The target was a type III chaperone from Vibrio.

Target sequence: MVNGFISTLLNDFAKRCQIETLEFDEEGCCRLIIDNEVAITLRTNEEKLTLIGLISGEKPHPDVYFQHMKAALTKDEPYVCWDEDAGYIGFIHIHQTMLTETYFETSIAQFVDWLKLSASPQEQAMQEQTQTIDAAQFATLRV

Starting minibinder sequence: NEEILYAIQEKYEAFVKEKGGKASLDSFLFNMFFDKEARRELKKSFSLKEIYDGLREFGKMLQ

Structure prediction before any mutation:
């Protein structure tokens, strides 16, 4: 069931971005491509908004996947998944009690930035180097 | 790299012809990013990485 409050937030967002129309379909999904390169899906039900996005078509190295999983569990960052048809995707759930007009827009912008950063091999390599203390605790899990 | 761009260009031209000339780049990219059936033929010859990288480059070239 599409959430009327979240639908209003989406409609207002579209107006501010001068996008012709944005609405959730009958399954509660709205799909967007930003700057011809960032593919995201907004999914809603009665209680929450889920942001789902394409990181890349490249299967992540196990160390990259592990660091993303660690961040999701410890830092409230998006969860990740590899799918052979859809690619390497990220997603985060936002309960409607957190949503304001500002939080809706900020969350989307931050998610888009996160997707772009997570697709960069150089940024991923830098993140692995700067987490040496935490990596020592997980070294045996990678074997 | 150039091979995937030519293949994408062929798909775009077919998409425009089928949709009667009002098809937009945004609509084509939407279809290719979000519908695995639209990518099926390309996946026979190209990796998912090559396809998505090619689609992103194609979108930039036609701005």
């Amino acid at each position: 069931m599409v959430n009327g409050f979240i639908s209003t937030l989406l409609n207002d967002f579209a107006k501010r971005c001068q996008i012709e129309t944005l609405e959730f379909d009958e399954e509660g999904c709205c799909r967007l491509i930003i700057d011809n390169e960032v593919a995201i899906t907004l999914r809603t039900n009665e209680e929450k908004l889920t942001l789902i996005g394409l990181i890349s078509g490249e299967k992540p190295h196990p160390d990259v996947y592990f660091q993303h999983m660690k961040a999701a569990l410890t830092k409230d960052e998006p969860y990740v998944c590899w799918d052979e048809d859809a690619g390497y995707i990220g997603f985060i759930h936002i309960h409607q009690t957190m949503l304001t007009e500002t939080y809706f827009e900020t969350s989307i912008a931050q998610f888009v930035d996160w997707l772009k950063l997570s697709a960069s091999p150089q940024e991923q390599a830098m993140q692995e180097q700067t987490q040496t203390i935490d990596a020592a605790q997980f070294a045996t899990l990678r074997v | 790299n150039e091979e995937i761009l030519y293949a994408i260009q062929e798909k775009y031209e077919a998409f425009v012809k089928e949709k009667g000339g009002k098809a937009s780049l945004d609509s084509f990219l939407f279809n290719m990013f979000f519908d695995k059936e639209a990518r099926r033929e390309l996946k026979k010859s190209f990796s998912l990485k090559e396809i998505y990288d090619g689609l992103r480059e194609f979108g930039k070239m036609l701005q």

All structures and binding outcomes here were predictions drawn from computer-modelled interfaces, and none was measured.

## Mutant 1: Phe30

The first mutant had glutamate in place of Phe30, a residue in the binder's second helix that rested against target Arg31. Following this substitution, the complex was predicted to be far less stable, and the starting sequence remained the working design. No reliable binding pose emerged. Although glutamate can pair with arginine, a negative charge here apparently did not make up for the lost ring.

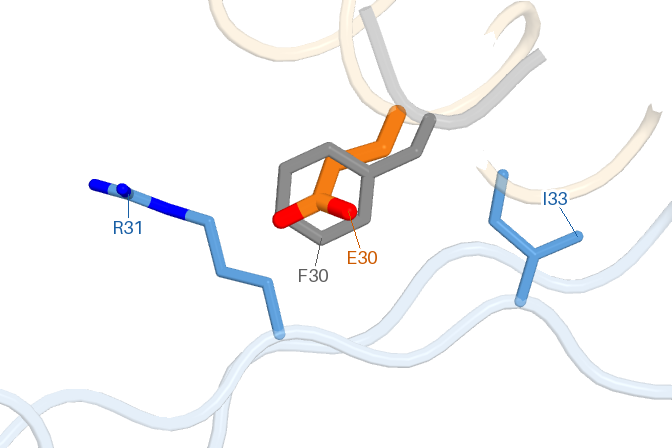
Glutamate (orange) in place of binder Phe30 (gray), overlaid on the earlier pose, with target Arg31 and Ile33 in blue. Here and below, any dashes link polar atoms that lie close in one sampled model; some don't hold up in repeat predictions, and the text doesn't count them.

## Mutant 2: Phe30 and Tyr52

This mutant combined histidine in place of Phe30 with arginine in place of Tyr52. Binder Phe30 had touched target Arg31, while Tyr52, in helix 4, had lain against target Leu54, Gly57 and Ala86 and hydrogen-bonded to the Ala86 backbone. In the model, the pair rendered the binder far less sticky toward the target, and neither was kept. The binder could not be placed with confidence. Arginine may have suited the tyrosine's largely nonpolar patch poorly, but the two effects could not be separated.

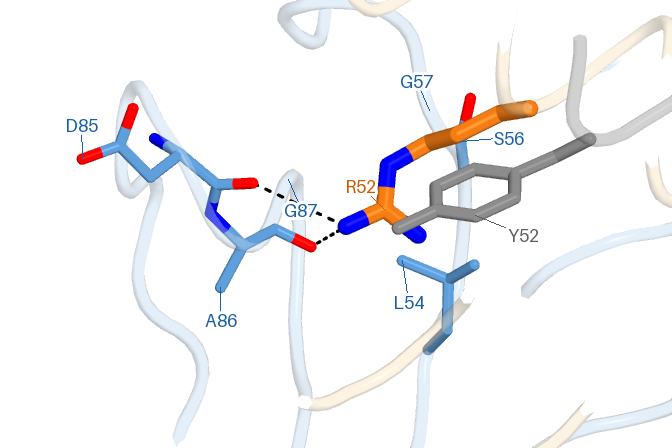
Arginine in place of binder Tyr52, with target Leu54, Gly57, Ala86 and their neighbours.

## Mutant 3: Lys49

Glutamate in place of Lys49 reversed the charge of a helix 4 residue that lay against target Gly57 and Glu58. The sequence containing it was predicted to bind far more loosely than the working design, so lysine stayed. Its position on the target was uncertain. Repulsion between the new carboxylate and target Glu58 was a plausible cause.

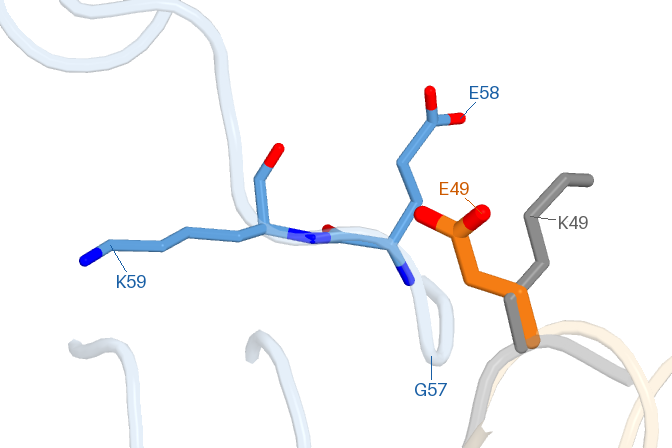
Glutamate in place of binder Lys49, overlaid on the earlier pose, with target Gly57, Glu58 and Lys59.

## Mutant 4: Leu48

Valine in place of Leu48 shortened a side chain in helix 4 that touched target Gly57. Judged against the working design, it conferred greatly diminished predicted binding and was dropped. The model gave no dependable arrangement of the two chains. Valine has less reach than leucine and is less favorable in a helix, and either difference could have mattered.

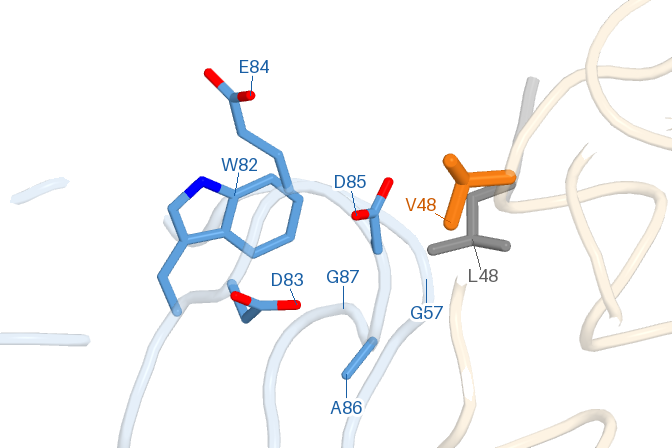
Valine in place of binder Leu48, with target Gly57 and Trp82 through Gly87.

## Mutant 5: Phe34

Tryptophan in place of Phe34 enlarged a ring on helix 2 that nestled among target Arg31, Ile33, Ala39 and Ile40. Relative to the working design, this greatly weakened the modelled association, and phenylalanine was retained. No trustworthy contacts could be assigned. The site may have had too little room for a double ring.

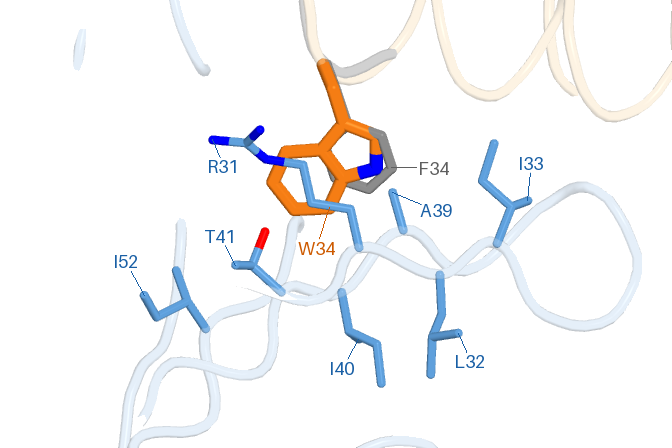
Tryptophan in place of binder Phe34, overlaid on the earlier pose, with target residues including Arg31, Ile33, Ala39 and Ile40.

## Mutant 6: Leu48

Histidine in place of Leu48 put a polar ring where the binder's leucine had met target Gly57. Following this substitution, the complex showed severely impaired predicted binding, and the working design stood. The mutant had no convincing docked position. As with valine, a side chain of different shape probably failed to reproduce leucine's fit against the target backbone.

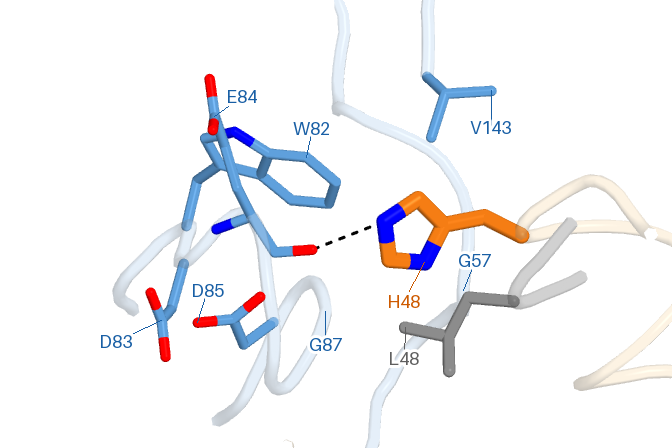
Histidine in place of binder Leu48, with target residues including Gly57, Trp82 and Asp85.

## Mutant 7: Leu62

Glutamine in place of Leu62 changed a helix 4 position that had no persistent contact with the target. With this substitution, the complex was predicted to be more stable, and the mutant became the working design. Binder Gln62 made no lasting contact either, so the contacts did not explain the gain. A polar side chain may simply have suited that part of the helix better.

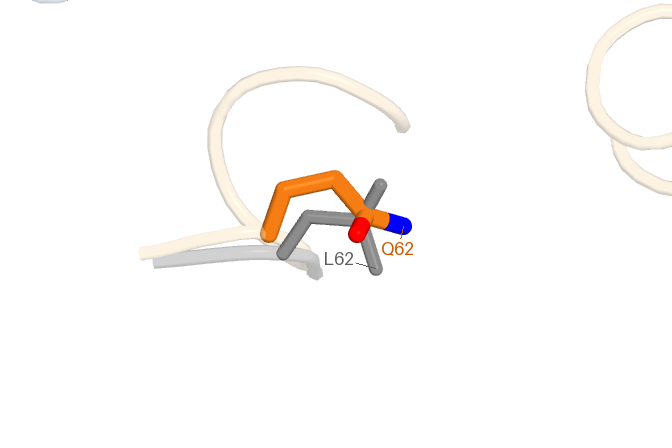
Glutamine in place of binder Leu62, with no target residue near enough to be drawn.

## Mutant 8: Phe33 and Tyr52

Leucine in place of Phe33 was paired with arginine in place of Tyr52. From helix 2, Phe33 had covered target Ile33, Ala39 and Leu54, while binder Tyr52 had engaged target Leu54, Gly57 and Ala86. Together, the substitutions made the modelled binder much less sticky than the working design, and both were discarded. No credible pose was found. Removing two rings around target Leu54 probably disrupted the nonpolar centre of the interface, though neither substitution was tested alone.

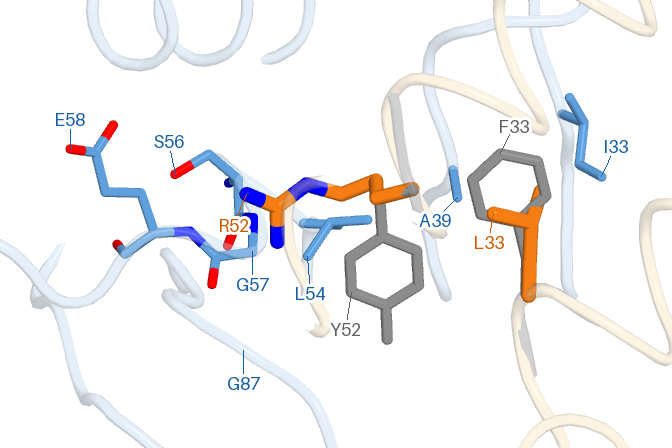
Leucine in place of binder Phe33 and arginine in place of Tyr52, overlaid on the earlier pose, with target residues including Ile33, Ala39, Leu54 and Gly57.

## Mutant 9: Leu48

Methionine in place of Leu48 offered a longer, more flexible nonpolar chain at the contact with target Gly57. This sequence was predicted to bind more loosely than the working design and was set aside. Binder Met48 reached both Gly57 and Asp85 of the target, but neighbouring binder residues lost contacts. Lys43 gave up its hydrogen bond to the target Glu84 backbone, Lys49 its packing against target Gly57, and Tyr52 its packing against target Ala86. Accommodating the longer chain may have unsettled them.

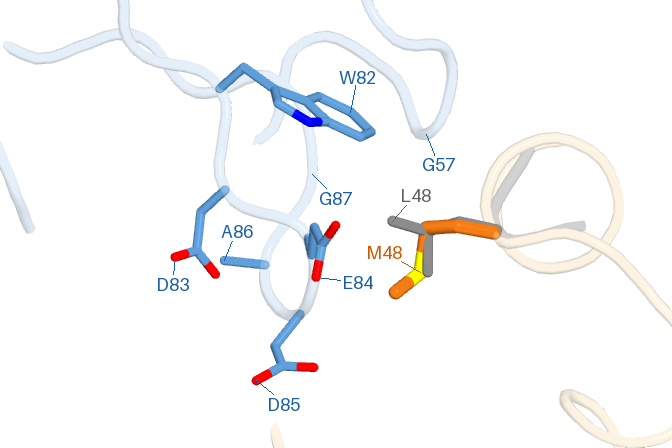
Methionine in place of binder Leu48, with target Gly57 and Trp82 through Gly87.

## Mutant 10: Phe30 and Lys43

This mutant had glutamine in place of Phe30 and arginine in place of Lys43. In the working design, Phe30 only grazed target Arg31 and Ile33, and Lys43, in helix 3, hydrogen-bonded to the backbone of target Glu84. Judged against that design, the pair conferred improved predicted binding, and both were carried forward.

Binder Gln30 formed a hydrogen bond to the backbone of target Arg31, whereas Arg43 scarcely reached target Glu84. A neutral amide can donate a hydrogen bond where a carboxylate cannot, which might explain the contrast with glutamate at position 30. Still, the gain could be credited only to the pair.

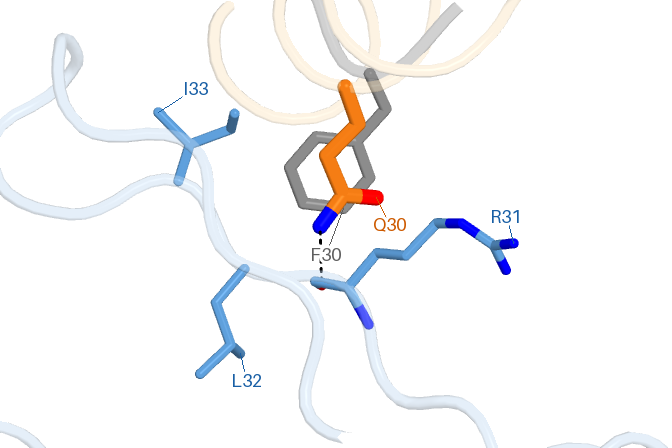
Glutamine in place of binder Phe30, with target Arg31, Leu32 and Ile33.

## Mutant 11: Leu29

Phenylalanine in place of Leu29 enlarged a helix 2 residue that leaned on target Asn36. Relative to the working design, it did not appreciably alter the predicted association, so leucine stayed. The ring also lay against Asn36. Elsewhere, binder Leu48 gained contact with target Ala86, and binder Lys60 lost its salt bridge to target Glu37. Extra nonpolar bulk seemed to offer little beside a polar asparagine.

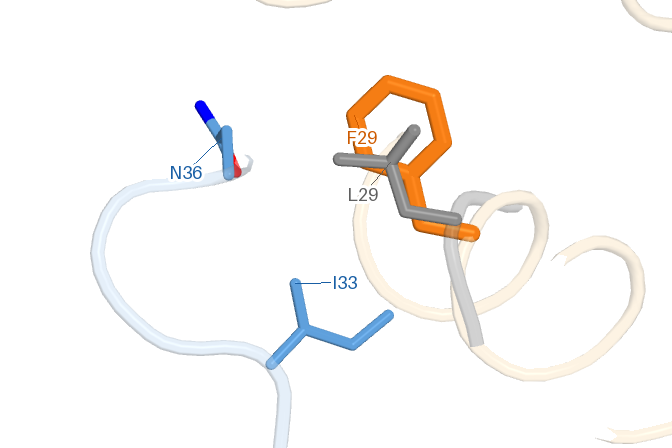
Phenylalanine in place of binder Leu29, with target Ile33 and Asn36.

## Mutant 12: Gly59

Serine in place of Gly59 added a small side chain where helix 4 brushed target Asn36. Following this substitution, the complex showed essentially unchanged predicted binding, and glycine was kept. Serine's contact with Asn36 was similarly faint. Again, binder Leu48 picked up target Ala86 while the salt bridge from binder Lys60 to target Glu37 disappeared. There appeared to be room for a hydroxyl, but no useful partner for it.

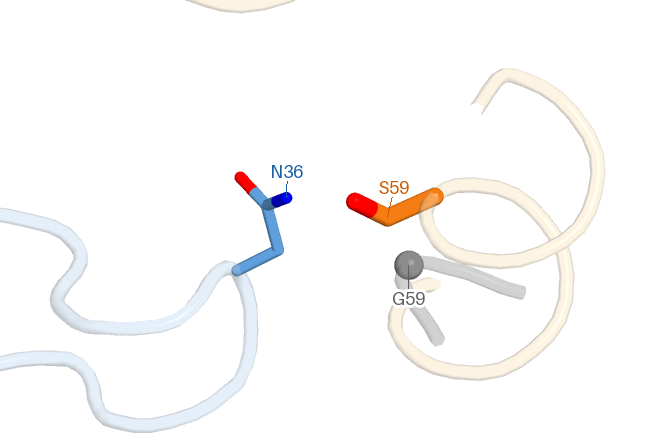
Serine in place of binder Gly59, with target Asn36.

## Mutant 13: Phe34

Glutamine in place of Phe34 removed a ring that, in the working design, contacted target Arg31, Leu32, Ile33, Ala39 and Ile40. The resulting complex was computed to be far less stable, and the substitution was rejected. Binder Gln34 still touched target Arg31 and formed hydrogen bonds to target Thr41 and the Ile40 backbone. These polar bonds apparently could not repay the loss of broad nonpolar packing across the target's strands.

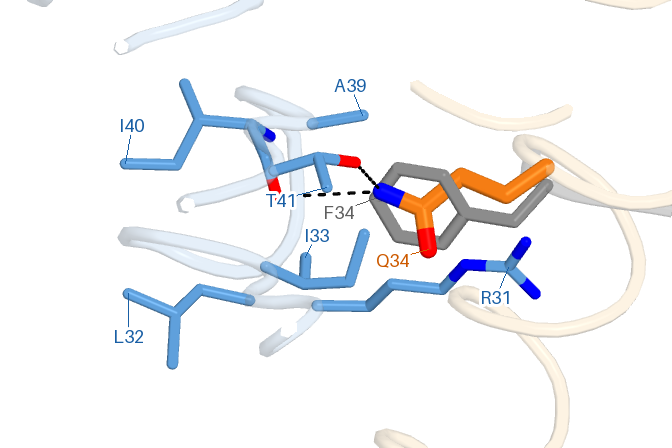
Glutamine in place of binder Phe34, with target Arg31 through Ile33 and Ala39 through Thr41.

## Mutant 14: Leu48

Asparagine in place of Leu48 brought a small amide to the contact with target Gly57. It left the binder less sticky in the prediction, and the working design kept leucine. Binder Asn48 hydrogen-bonded to the backbone of target Asp85. Binder Lys49 gained a salt bridge to target Glu58 and binder Arg56 gained packing against target Leu54, but Tyr52 no longer packed against target Ala86. That contact had also vanished with methionine, suggesting that leucine helped to seat the binder's tyrosine.

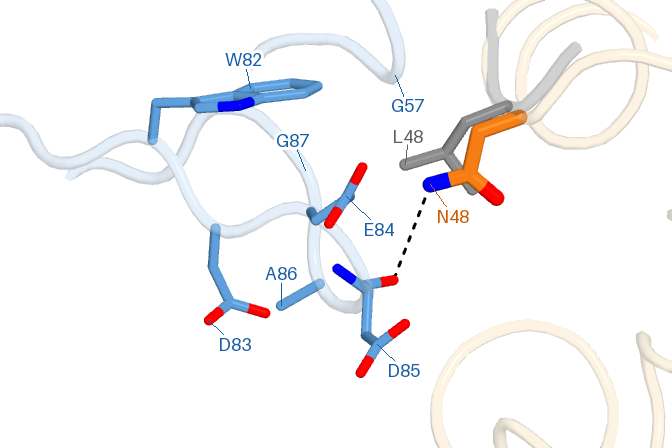
Asparagine in place of binder Leu48, with target Gly57 and Trp82 through Gly87.

## Mutant 15: Phe34

Leucine in place of Phe34 kept a nonpolar side chain at the site formed by target Arg31, Leu32, Ile33, Ala39 and Ile40. The sequence containing it was predicted to bind far more loosely than the working design and was not taken further. Leucine still met target Arg31, Ala39 and Ile40 but missed Leu32 and Ile33. Taken with tryptophan and glutamine, this suggested that the site required phenylalanine's size and flat shape as well as its hydrophobicity.

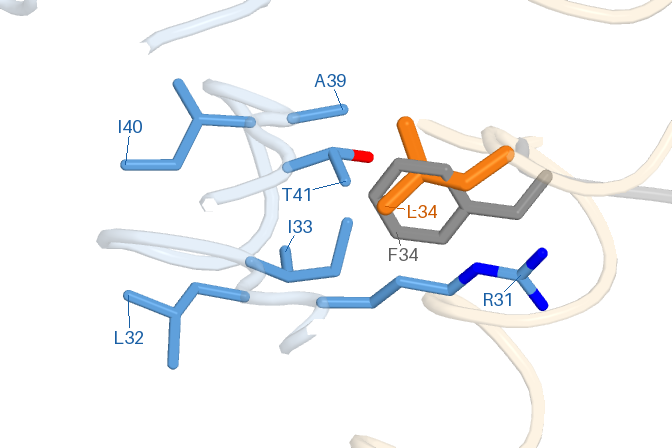
Leucine in place of binder Phe34, with target Arg31 through Ile33 and Ala39 through Thr41.

## Mutant 16: Asp26

Glutamine in place of Asp26 lengthened and neutralized a helix 2 residue that made only glancing contact with target Asn36. Compared with the working design, it conferred improved binding in the model and was adopted. Binder Gln26 formed a hydrogen bond to Asn36. The extra length probably brought the amide within reach, and removing a negative charge may also have helped near target Asp35 and Glu37.

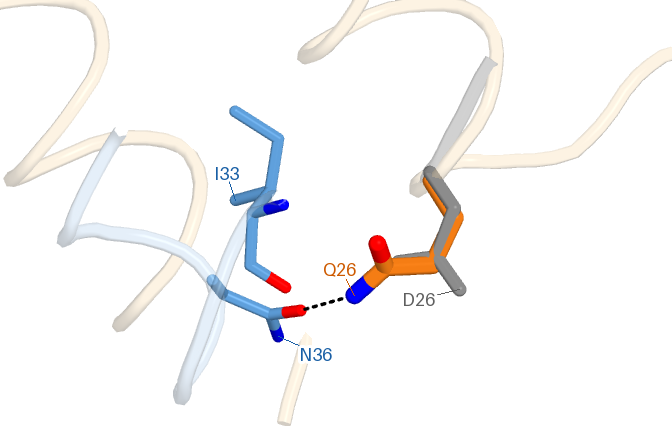
Glutamine in place of binder Asp26, with target Ile33 and Asn36.

## Mutant 17: Leu25 and Gly59

Glutamine in place of Leu25 was combined with leucine in place of Gly59. In the working design, Leu25 in helix 2 lightly touched target Asn36, and the Gly59 backbone hydrogen-bonded to the same residue. Relative to that design, the pair greatly weakened the predicted association, and neither was kept. The bound arrangement could not be modelled reliably. Since serine had been tolerated at position 59, the bulkier leucine may have crowded Asn36, although the substitution at position 25 could also have been responsible.

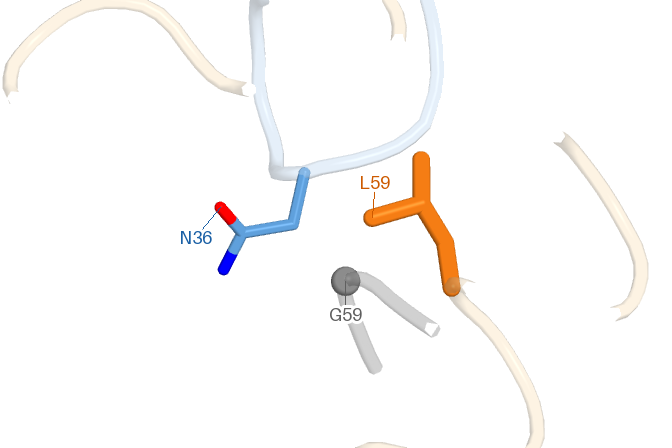
Leucine in place of binder Gly59, with target Asn36.

## The best design and the target's preferences

Mutant 16 was the best design overall, with far better predicted binding than the start and a confidently modelled interface. It carried glutamine in place of each of Asp26, Phe30 and Leu62, and arginine in place of Lys43.

Final sequence: NEEILYAIQEKYEAFVKEKGGKASLQSFLQNMFFDKEARRELRKSFSLKEIYDGLREFGKMQQ

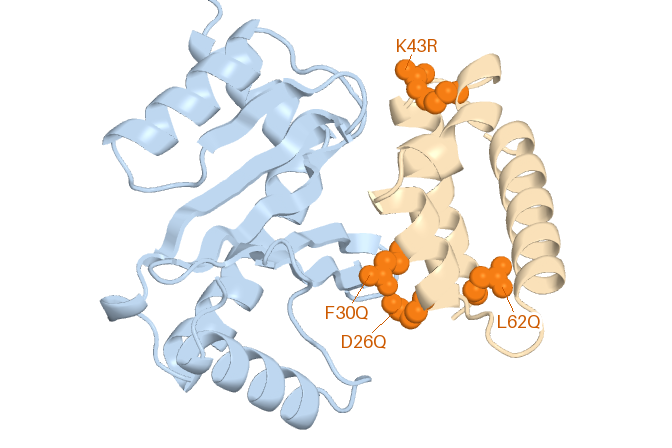
The whole final complex, with the target in pale blue, the binder in pale orange and the side chains that differ from the start as orange spheres.

The predictions favored an aromatic core of binder Phe33, Phe34 and Tyr52 over target Ile33, Ala39 and Leu54 and their neighbours. The evidence was clearest for Phe34, where larger, smaller and polar replacements all fared far worse; Phe33 and Tyr52 were changed only in double mutants. Beside target Gly57 and Glu58, the predictions preferred leucine at binder position 48 to every alternative tried, and lysine at 49 to glutamate.

Around that core, they favored neutral amides: binder Gln26 for target Asn36 and, in combination with Arg43, Gln30 for the target Arg31 backbone. Gln62 helped without a steady contact. Binder Lys36 and Arg39 engaged target Asp85, and binder Arg56 bonded to the backbone of target Glu37, Leu54 and Ile55, but these basic positions were never varied.

Binder position 29 tolerated phenylalanine and position 59 serine, although bulk at 59 remained suspect. The predictions argued against glutamate at binder positions 30 and 49, and against trading the nonpolar fit of Phe34 or Leu48 for extra hydrogen bonds.